# Antibody Fv replacements against a RelE family toxin

The target was a type II toxin-antitoxin system RelE family toxin from Actinomycetes.

Target sequence: MSRFELVRSTTFDKRIRQLDRQVQRRVLVALYELVQLPDPTARLKPLRHSKAGLWRLRVGDYRVIVSVQNSELTVIAIDVGHRSNIYD

Starting heavy chain (HC) and light chain (LC), each numbered sequentially: VH: QVQLVESGGGVVQPGRSLRLSCAASGFTVSSYAMHWVRQAPGKGLEWVAVMYHDDGSADYVDSVKGRFTISRDNSKNTLYLQMNRLRAEDTAVYYCARPPVPGGDLQRMGSDFDMAVWGQGTTVTVSS VL: DIQMTQSPSSLSASVGDRVTITCRASQGINNYLGWYQQKPGKAPKRLIYAASNLQSGVPSRFSGSGSGTEFTLTISSVQPEDFVTYYCLQGFFFSATFGGGTKVEIK

The two are predicted to dock like this:
């Protein structure tokens, strides 16, 4: 079974680097575990409205916005932030 | 022809400062995540610092935080390492290194830390 | 902070032997691991990237395998120029950690 590759955007990189090291680690570990799944969407919730087509991953009080590229077997980490700042 | 050439090493006393330079040719330094890596005599490799291509933010190994500053001068296509409050344990050969591909809007995890191009190093000795 | 445990720290081999070097990460790093070779007095040279991809121009006797926490560099038939030092490197967590190194010595 093919495994997904993890890719990150510049926006995700800038925002995760602003978080404390413990949160950075938890987010990256969660993304690592996500891409080992045969179907990453099993742990994701779809976003709606202006962000339709994207997904969110819950990591404690934080949310990671991802794109799942099934044809390329790639998950793109688009953005990360505290749940109070990230639209569901 | 892609090349990195380090300079600025020397013998200094503890507590003093030194600035290393890494002159790049064949590519634009600001387009890549650029690194410093050091190796103490008879010891292994230790990553020291990175400057990211995007906004020029940086990360450091804990042992040098607050003492070392990575920077670049785009007009000279040169990366720098300012080393303050030097200690005996900072004695090492210092290399600069570059990933195989430039930074962009999308990056693979760990691609910025995939050190494909290396300079030949410059030696820093901190002794009384 | 990611700890990389590289083993063995040294080994002895004869020309033609199969050599295996291992790196173990304290946390999962997917395939974000590289293998580097360093000859005395020279800068390191990249052999393997993304755990298993052979750098162009590196002899095919070198191969890398593993994912997650355990990674292996294999030299299928060691040659005289291979009796040098090898390092793994992880870069998954916005910092990098080299393994302690493995010196391959002629028996």
């Amino acid at each position: 079974m093919s495994r997904f590759e993890l890719v990150r955007s510049t926006t995700f990189d800038k925002r995760i680097r602003q978080l404390d090291r413990q949160v950075q680690r938890r987010v990256l570990v969660a993304l690592y575990e996500l891409v080992q799944l045969p179907d990453p969407t099993a742990r994701l919730k779809p976003l709606r409205h202006s962000k339709a087509g994207l997904w969110r991953l819950r990591v404690g009080d934080y949310r990671v916005i991802v794109s799942v590229q099934n044809s390329e077997l790639t998950v793109i980490a688009i953005d990360v932030g505290h749940r109070s700042n990230i639209y569901d | 022809q892609v090349q990195l050439v380090e300079s600025g090493g020397g013998v200094v006393q503890p507590g003093r400062s030194l600035r290393l330079s890494c002159a790049a040719s064949g590519f634009t330094v600001s387009s890549y995540a650029m690194h410093w890596v050091r190796q103490a005599p008879g010891k292994g490799l230790e990553w020291v610092a990175v400057m990211y291509h995007d906004d020029g933010s940086a990360d450091y190994v804990d042992s040098v935080k607050g003492r070392f500053t990575i920077s670049r001068d785009n007009s000279k296509n040169t990366l720098y390492l300012q080393m303050n409050r030097l200690r005996a344990e900072d004695t090492a050969v210092y290399y600069c290194a570059r990933p195989p591909v430039p930074g962009g809007d999308l990056q693979r995890m760990g691609s910025d830390f995939d050190m494909a191009v290396w300079g030949q190093g410059t030696t820093v000795t901190v002794s009384s | 902070d990611i700890q990389m445990t590289q083993s063995p720290s040294s080994l002895s081999a004869s020309v033609g032997d199969r050599v295996t070097i291992t790196c173990r990460a304290s946390q999962g790093i997917n395939n974000y691991l590289g293998w580097y070779q360093q000859k005395p007095g020279k800068a390191p040279k990249r052999l393997i990237y993304a755990a298993s991809n052979l750098q162009s121009g590196v002899p095919s006797r070198f191969s890398g395998s593993g994912s997650g926490t355990e990674f292996t560099l294999t030299i299928s038939s060691v040659q005289p120029e291979d009796f040098v030092t090898y390092y793994c490197l992880q870069g998954f967590f916005f910092s990098a950690t080299f393994g302690g190194g493995t010196k391959v010595e002629i028996k």

All structures and outcomes here were predicted by computation, and none was tested at the bench.

## 1. HC L106E and LC F94A

The first candidate replaced L with E at HC position 106 and F with A at LC position 94, and was predicted to bind more weakly than the start. HC L106 had rested on target V7, S9 and I76, whereas glutamate found no stable partner. LC F94 had spanned target R8, D13, I16, R17 and L28, while alanine only grazed R21 and Q24. Either loss of packing could have been responsible, and the start remained the working design.

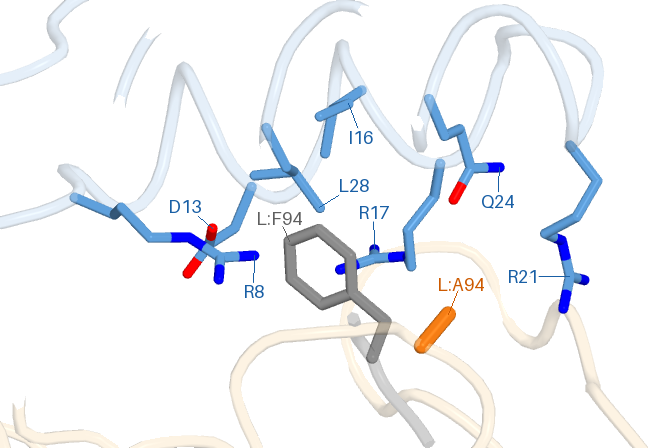
LC F94A near target R8, I16, R17 and L28, with the old side chain gray, the new one orange and target residues blue. The close-ups each come from a single predicted structure, whose polar contacts are dashed; the text follows the consensus of the predictions, so the two can differ.

## 2. HC G110Q and LC F93L

With G to Q at HC position 110 and F to L at LC position 93, computed binding went down. HC G110 had brushed target R8, and LC F93 had covered target R25, L28 and V29. The candidate could not be placed reliably, so the cause remained uncertain.

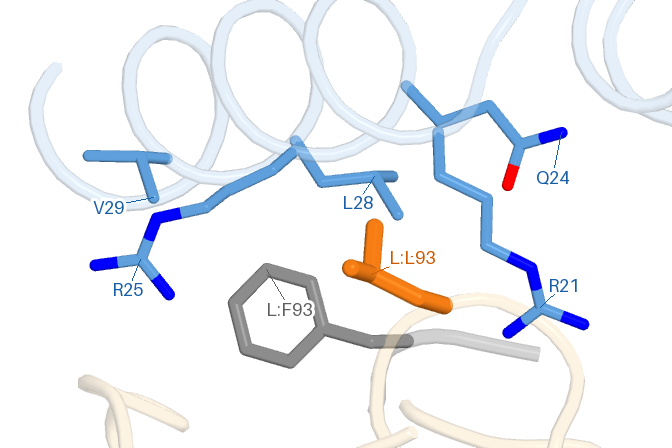
LC F93L beside target R25, L28 and V29.

## 3. HC Y52N and LC F93T

Y to N at HC position 52 and F to T at LC position 93 left predicted binding about level. Asparagine still lay against target R17. Threonine kept only target L28 of the ring's partners, but LC F92 picked up target V29, perhaps compensating. Neither replacement was kept.

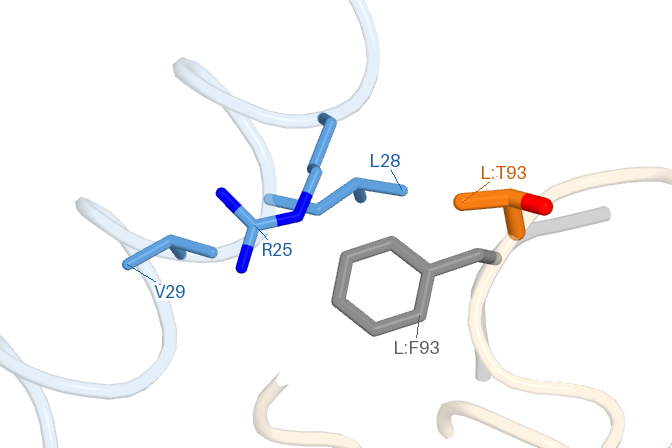
LC F93T with target R25, L28 and V29.

## 4. HC Y52K and LC F93Y

Y to K at HC position 52 with F to Y at LC position 93 came out ahead in the prediction, and both entered the working design. Lysine made less contact with target R17 than tyrosine had. LC Y93 held on to target L28, traded R25 and V29 for R8, and hydrogen-bonded to D13. A ring with a polar tip plausibly suited this mixed surface, although the pair did not separate the two effects.

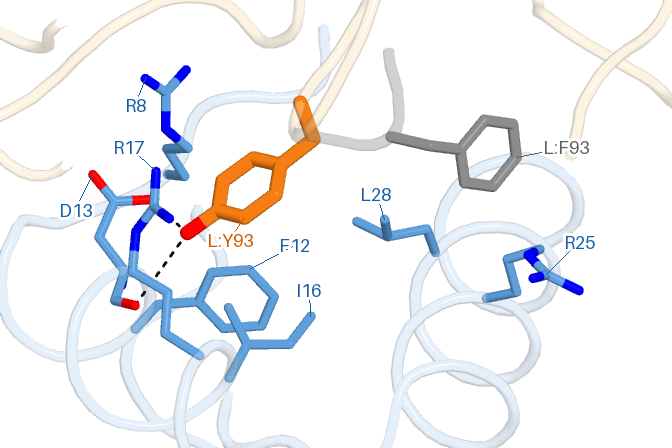
LC F93Y among target R8, D13, R25 and L28.

## 5. HC D59E and HC L106P

Computed binding fell sharply with D to E at HC position 59 and L to P at HC position 106. HC D59 had lacked a consistent partner, while HC L106 had lain across target V7 and S9. Proline may have distorted the loop where it paired with the target's strand, but there was no trustworthy pose to confirm this.

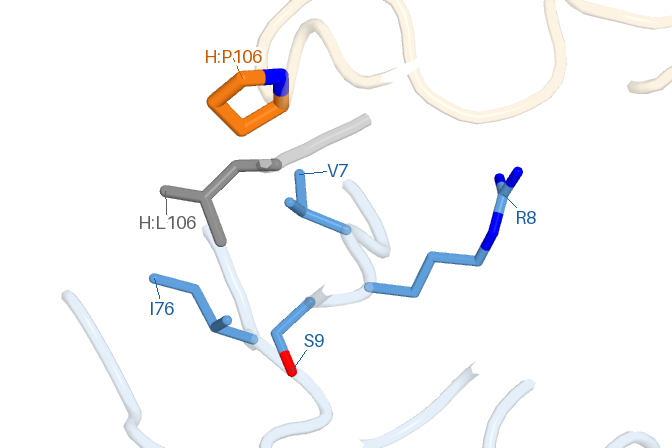
HC L106P, overlaid on the earlier design's pose, near target V7, S9 and I76.

## 6. HC Q107R

On its own, Q to R at HC position 107 was predicted to bind far more weakly. Arginine preserved glutamine's main-chain hydrogen bond and packing with target R8, but set a positive charge beside it. Repulsion was the likely cost, and HC D54 also came near the like-charged target D13.

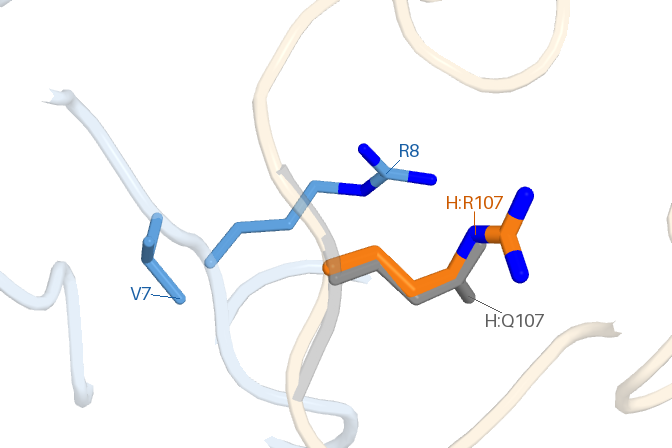
HC Q107R next to target V7 and R8.

## 7. HC M109F

Computed binding went up with M to F at HC position 109, which joined the working design. The ring retained methionine's main-chain bond to target L6 and its contacts with L6, R8 and L28, and also reached V7, F12 and A77. It appeared to fill the largely hydrophobic space between strand and helices more completely.

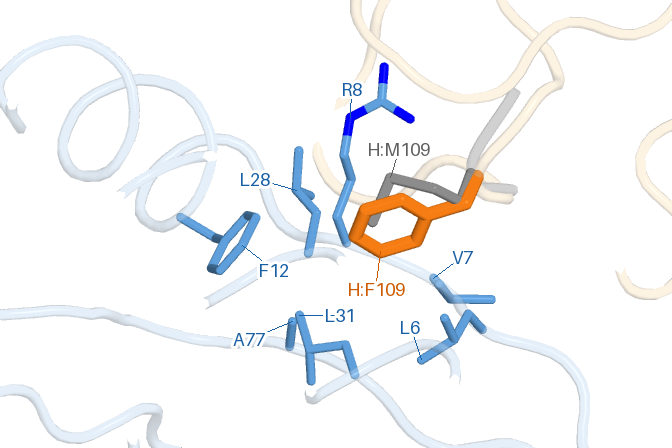
HC F109 and the methionine it replaced, among target L6, V7, F12, L28 and A77.

## 8. LC G28V

G to V at LC position 28 made little difference to predicted binding and was not retained. Valine only skimmed target Y32, and the backbone hydrogen bonds from LC positions 28 to 30 to that residue disappeared. Those bonds apparently contributed little net stability.

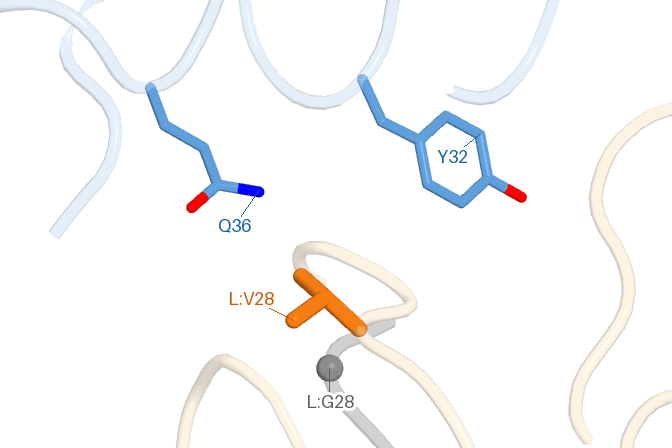
LC G28V near target Y32 and Q36.

## 9. HC Q107R

Q to R at HC position 107, now alongside HC F109, came out far behind in the prediction. The main-chain bond survived and arginine gained a salt bridge to target D13, but it sat near both target R8 and R17. The favorable charge pair seemingly could not offset these positive surroundings.

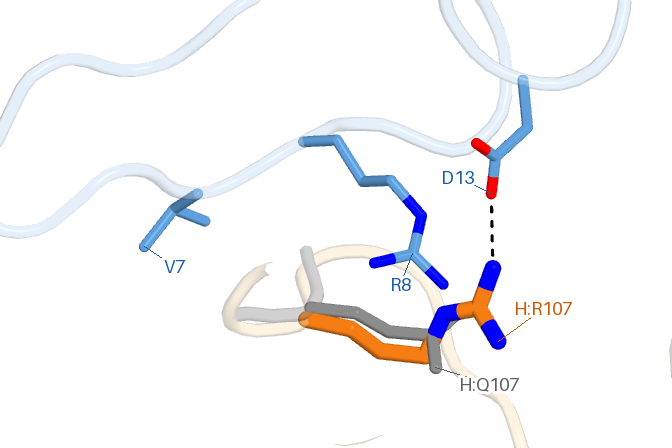
HC Q107R with target V7, R8 and D13.

## 10. HC K52Y and LC N30G

This candidate carried K to Y at HC position 52 and N to G at LC position 30, and its computed binding dropped. Tyrosine restored packing against target R17. Glycine gave up asparagine's packing and backbone bond with target Y32, and the neighboring backbone bonds went too. The missing side chain may have mattered, but neither replacement was tested alone.

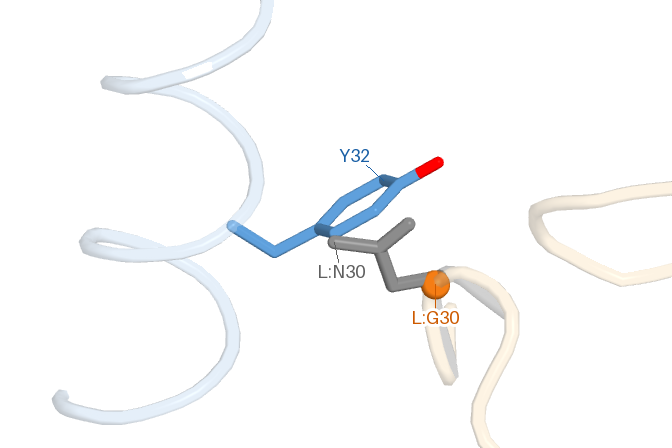
LC N30G at target Y32, with the old binder overlaid on the new pose.

## 11. LC Y93F

Changing Y back to F at LC position 93 weakened predicted binding. The ring still touched target R8, I16 and L28 and lay against D13, but could no longer hydrogen-bond to it. This isolated the hydroxyl as useful, probably through that bond, although LC backbone bonds to target Y32 were also lost.

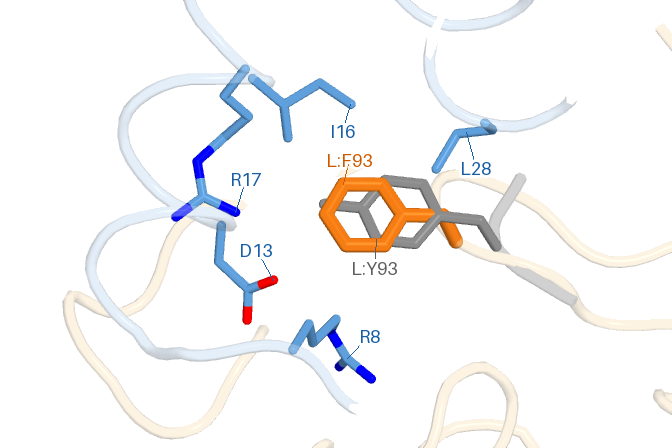
LC Y93F among target R8, D13, I16 and L28.

## 12. HC Q107R and LC N30G

Combining Q to R at HC position 107 with N to G at LC position 30 sent computed binding steeply down. Arginine again bridged to target D13 while bringing its charge close to R8. Glycine kept a backbone bond to target Y32 but lost the packing. Judging from the earlier candidates, arginine alone could have explained the drop.

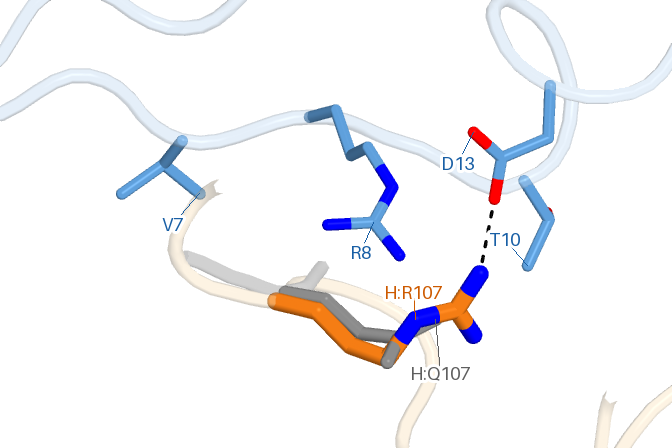
HC Q107R beside target R8, T10 and D13.

## 13. HC L106I

L to I at HC position 106 came out behind in the prediction. Both side chains sat on target V7 and S9, so the contacts did not explain the difference. Branching closer to the backbone may have fitted less comfortably.

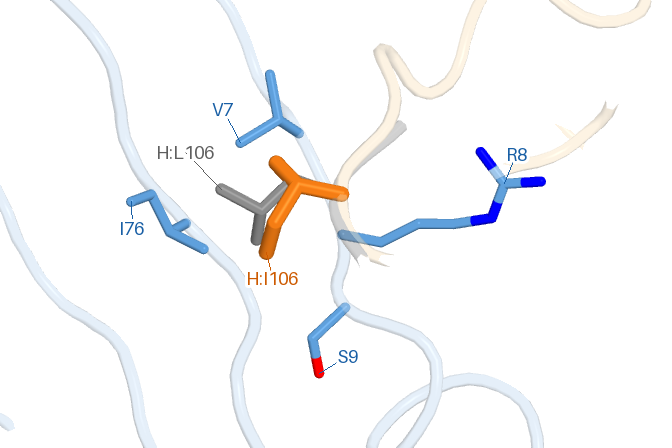
HC L106I with target V7, S9 and I76.

## 14. HC K52Y and LC F92V

Predicted binding was essentially unchanged by K to Y at HC position 52 with F to V at LC position 92. Valine lost the ring's contacts with target L6 and L28 and merely grazed Y32. HC Y52 leaned on target R17 and HC F109 reached target L31, possibly balancing the loss. The working design stayed as it was.

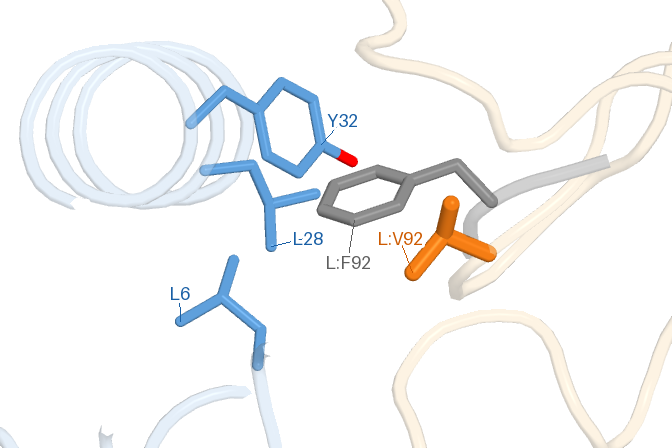
LC F92V near target L6, L28 and Y32.

## 15. HC S111A and LC N30D

The candidate with S to A at HC position 111 and N to D at LC position 30 was predicted to bind more tightly and became the working design. Neither residue at HC 111 engaged the target consistently. Aspartate kept asparagine's packing and backbone bond with target Y32 and added a salt bridge to target R3. That bridge was the visible explanation, though an indirect effect of alanine could not be excluded.

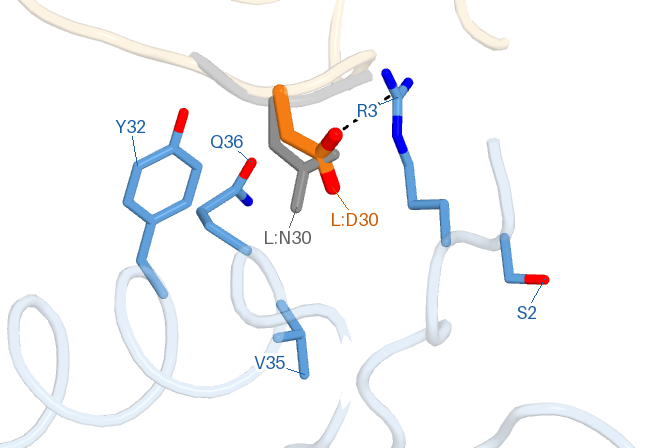
LC N30D beside target R3 and Y32.

## 16. HC Q107D and LC I29F

Q to D at HC position 107 with I to F at LC position 29 lowered computed binding greatly. The shorter aspartate retained main-chain pairing with target R8 but lost glutamine's packing and additional hydrogen bond there. LC F29 exchanged a backbone bond to target Y32 for packing against V29 and Y32. Reach may have mattered more than opposite charge at HC 107, but the phenylalanine could also have contributed.

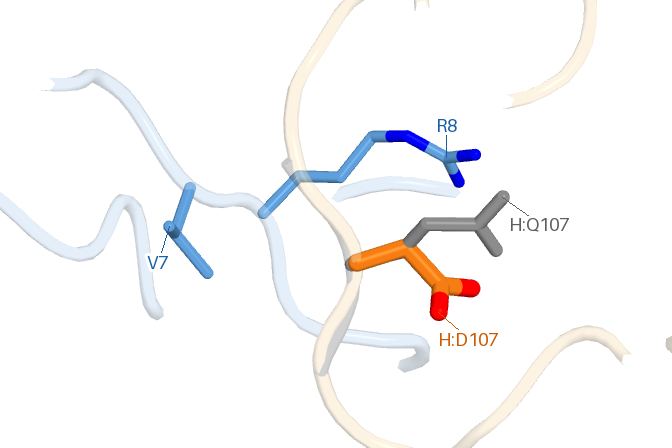
HC Q107D next to target V7 and R8.

## 17. HC S57T and LC Y93L

With S to T at HC position 57 and Y to L at LC position 93, the candidate fell far behind in the prediction. Threonine touched target R17 without serine's hydrogen bond. Leucine kept target R8 and L28 but lost I16 and the bond to D13, and LC backbone bonds to target Y32 also vanished. Both replacements shed polar contacts, so either may have been costly.

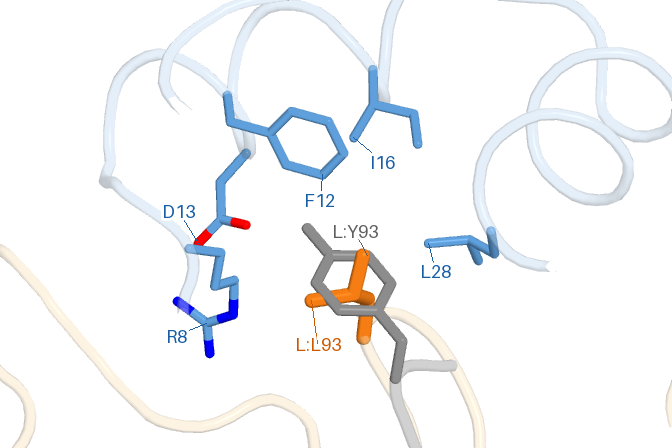
LC Y93L among target R8, D13, I16 and L28.

## The resulting design and what the target favored

Candidate 15 was the best overall, carrying HC K52, F109 and A111 with LC D30 and Y93. Its interface was modelled with confidence, and it was predicted to bind far more tightly than the start.

Final sequence: VH: QVQLVESGGGVVQPGRSLRLSCAASGFTVSSYAMHWVRQAPGKGLEWVAVMKHDDGSADYVDSVKGRFTISRDNSKNTLYLQMNRLRAEDTAVYYCARPPVPGGDLQRFGADFDMAVWGQGTTVTVSS VL: DIQMTQSPSSLSASVGDRVTITCRASQGIDNYLGWYQQKPGKAPKRLIYAASNLQSGVPSRFSGSGSGTEFTLTISSVQPEDFVTYYCLQGFYFSATFGGGTKVEIK

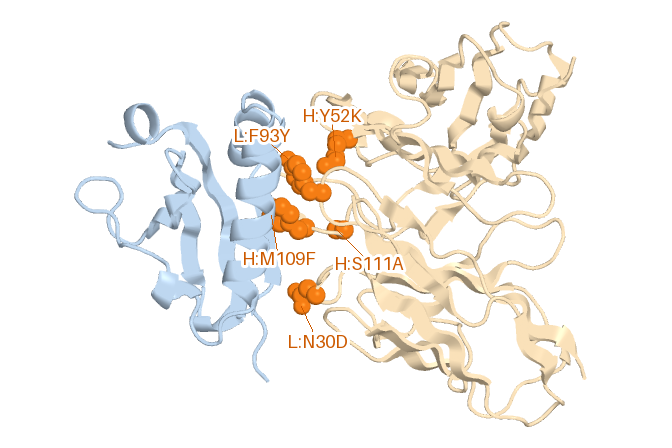
The whole final complex, with the target pale blue, the binder pale orange and side chains that differ from the start as orange spheres.

The predictions favored an HC CDR3 whose backbone paired with target L6, R8 and T10. Along it they preferred leucine at HC 106, neutral glutamine at HC 107 and a space-filling phenylalanine at HC 109. At LC 93 they favored tyrosine, which combined packing with a hydrogen bond to target D13. Support for an aromatic ring at LC 94 and for aspartate at LC 30, near target R3, came only from paired replacements, and the separate worth of HC K52 and A111 stayed unresolved.

The clearest thing to avoid was arginine at HC 107, beside target R8, even when it gained a salt bridge. Predicted binding also suffered in every candidate that replaced HC L106, gave up LC Y93 or put glycine at LC 30.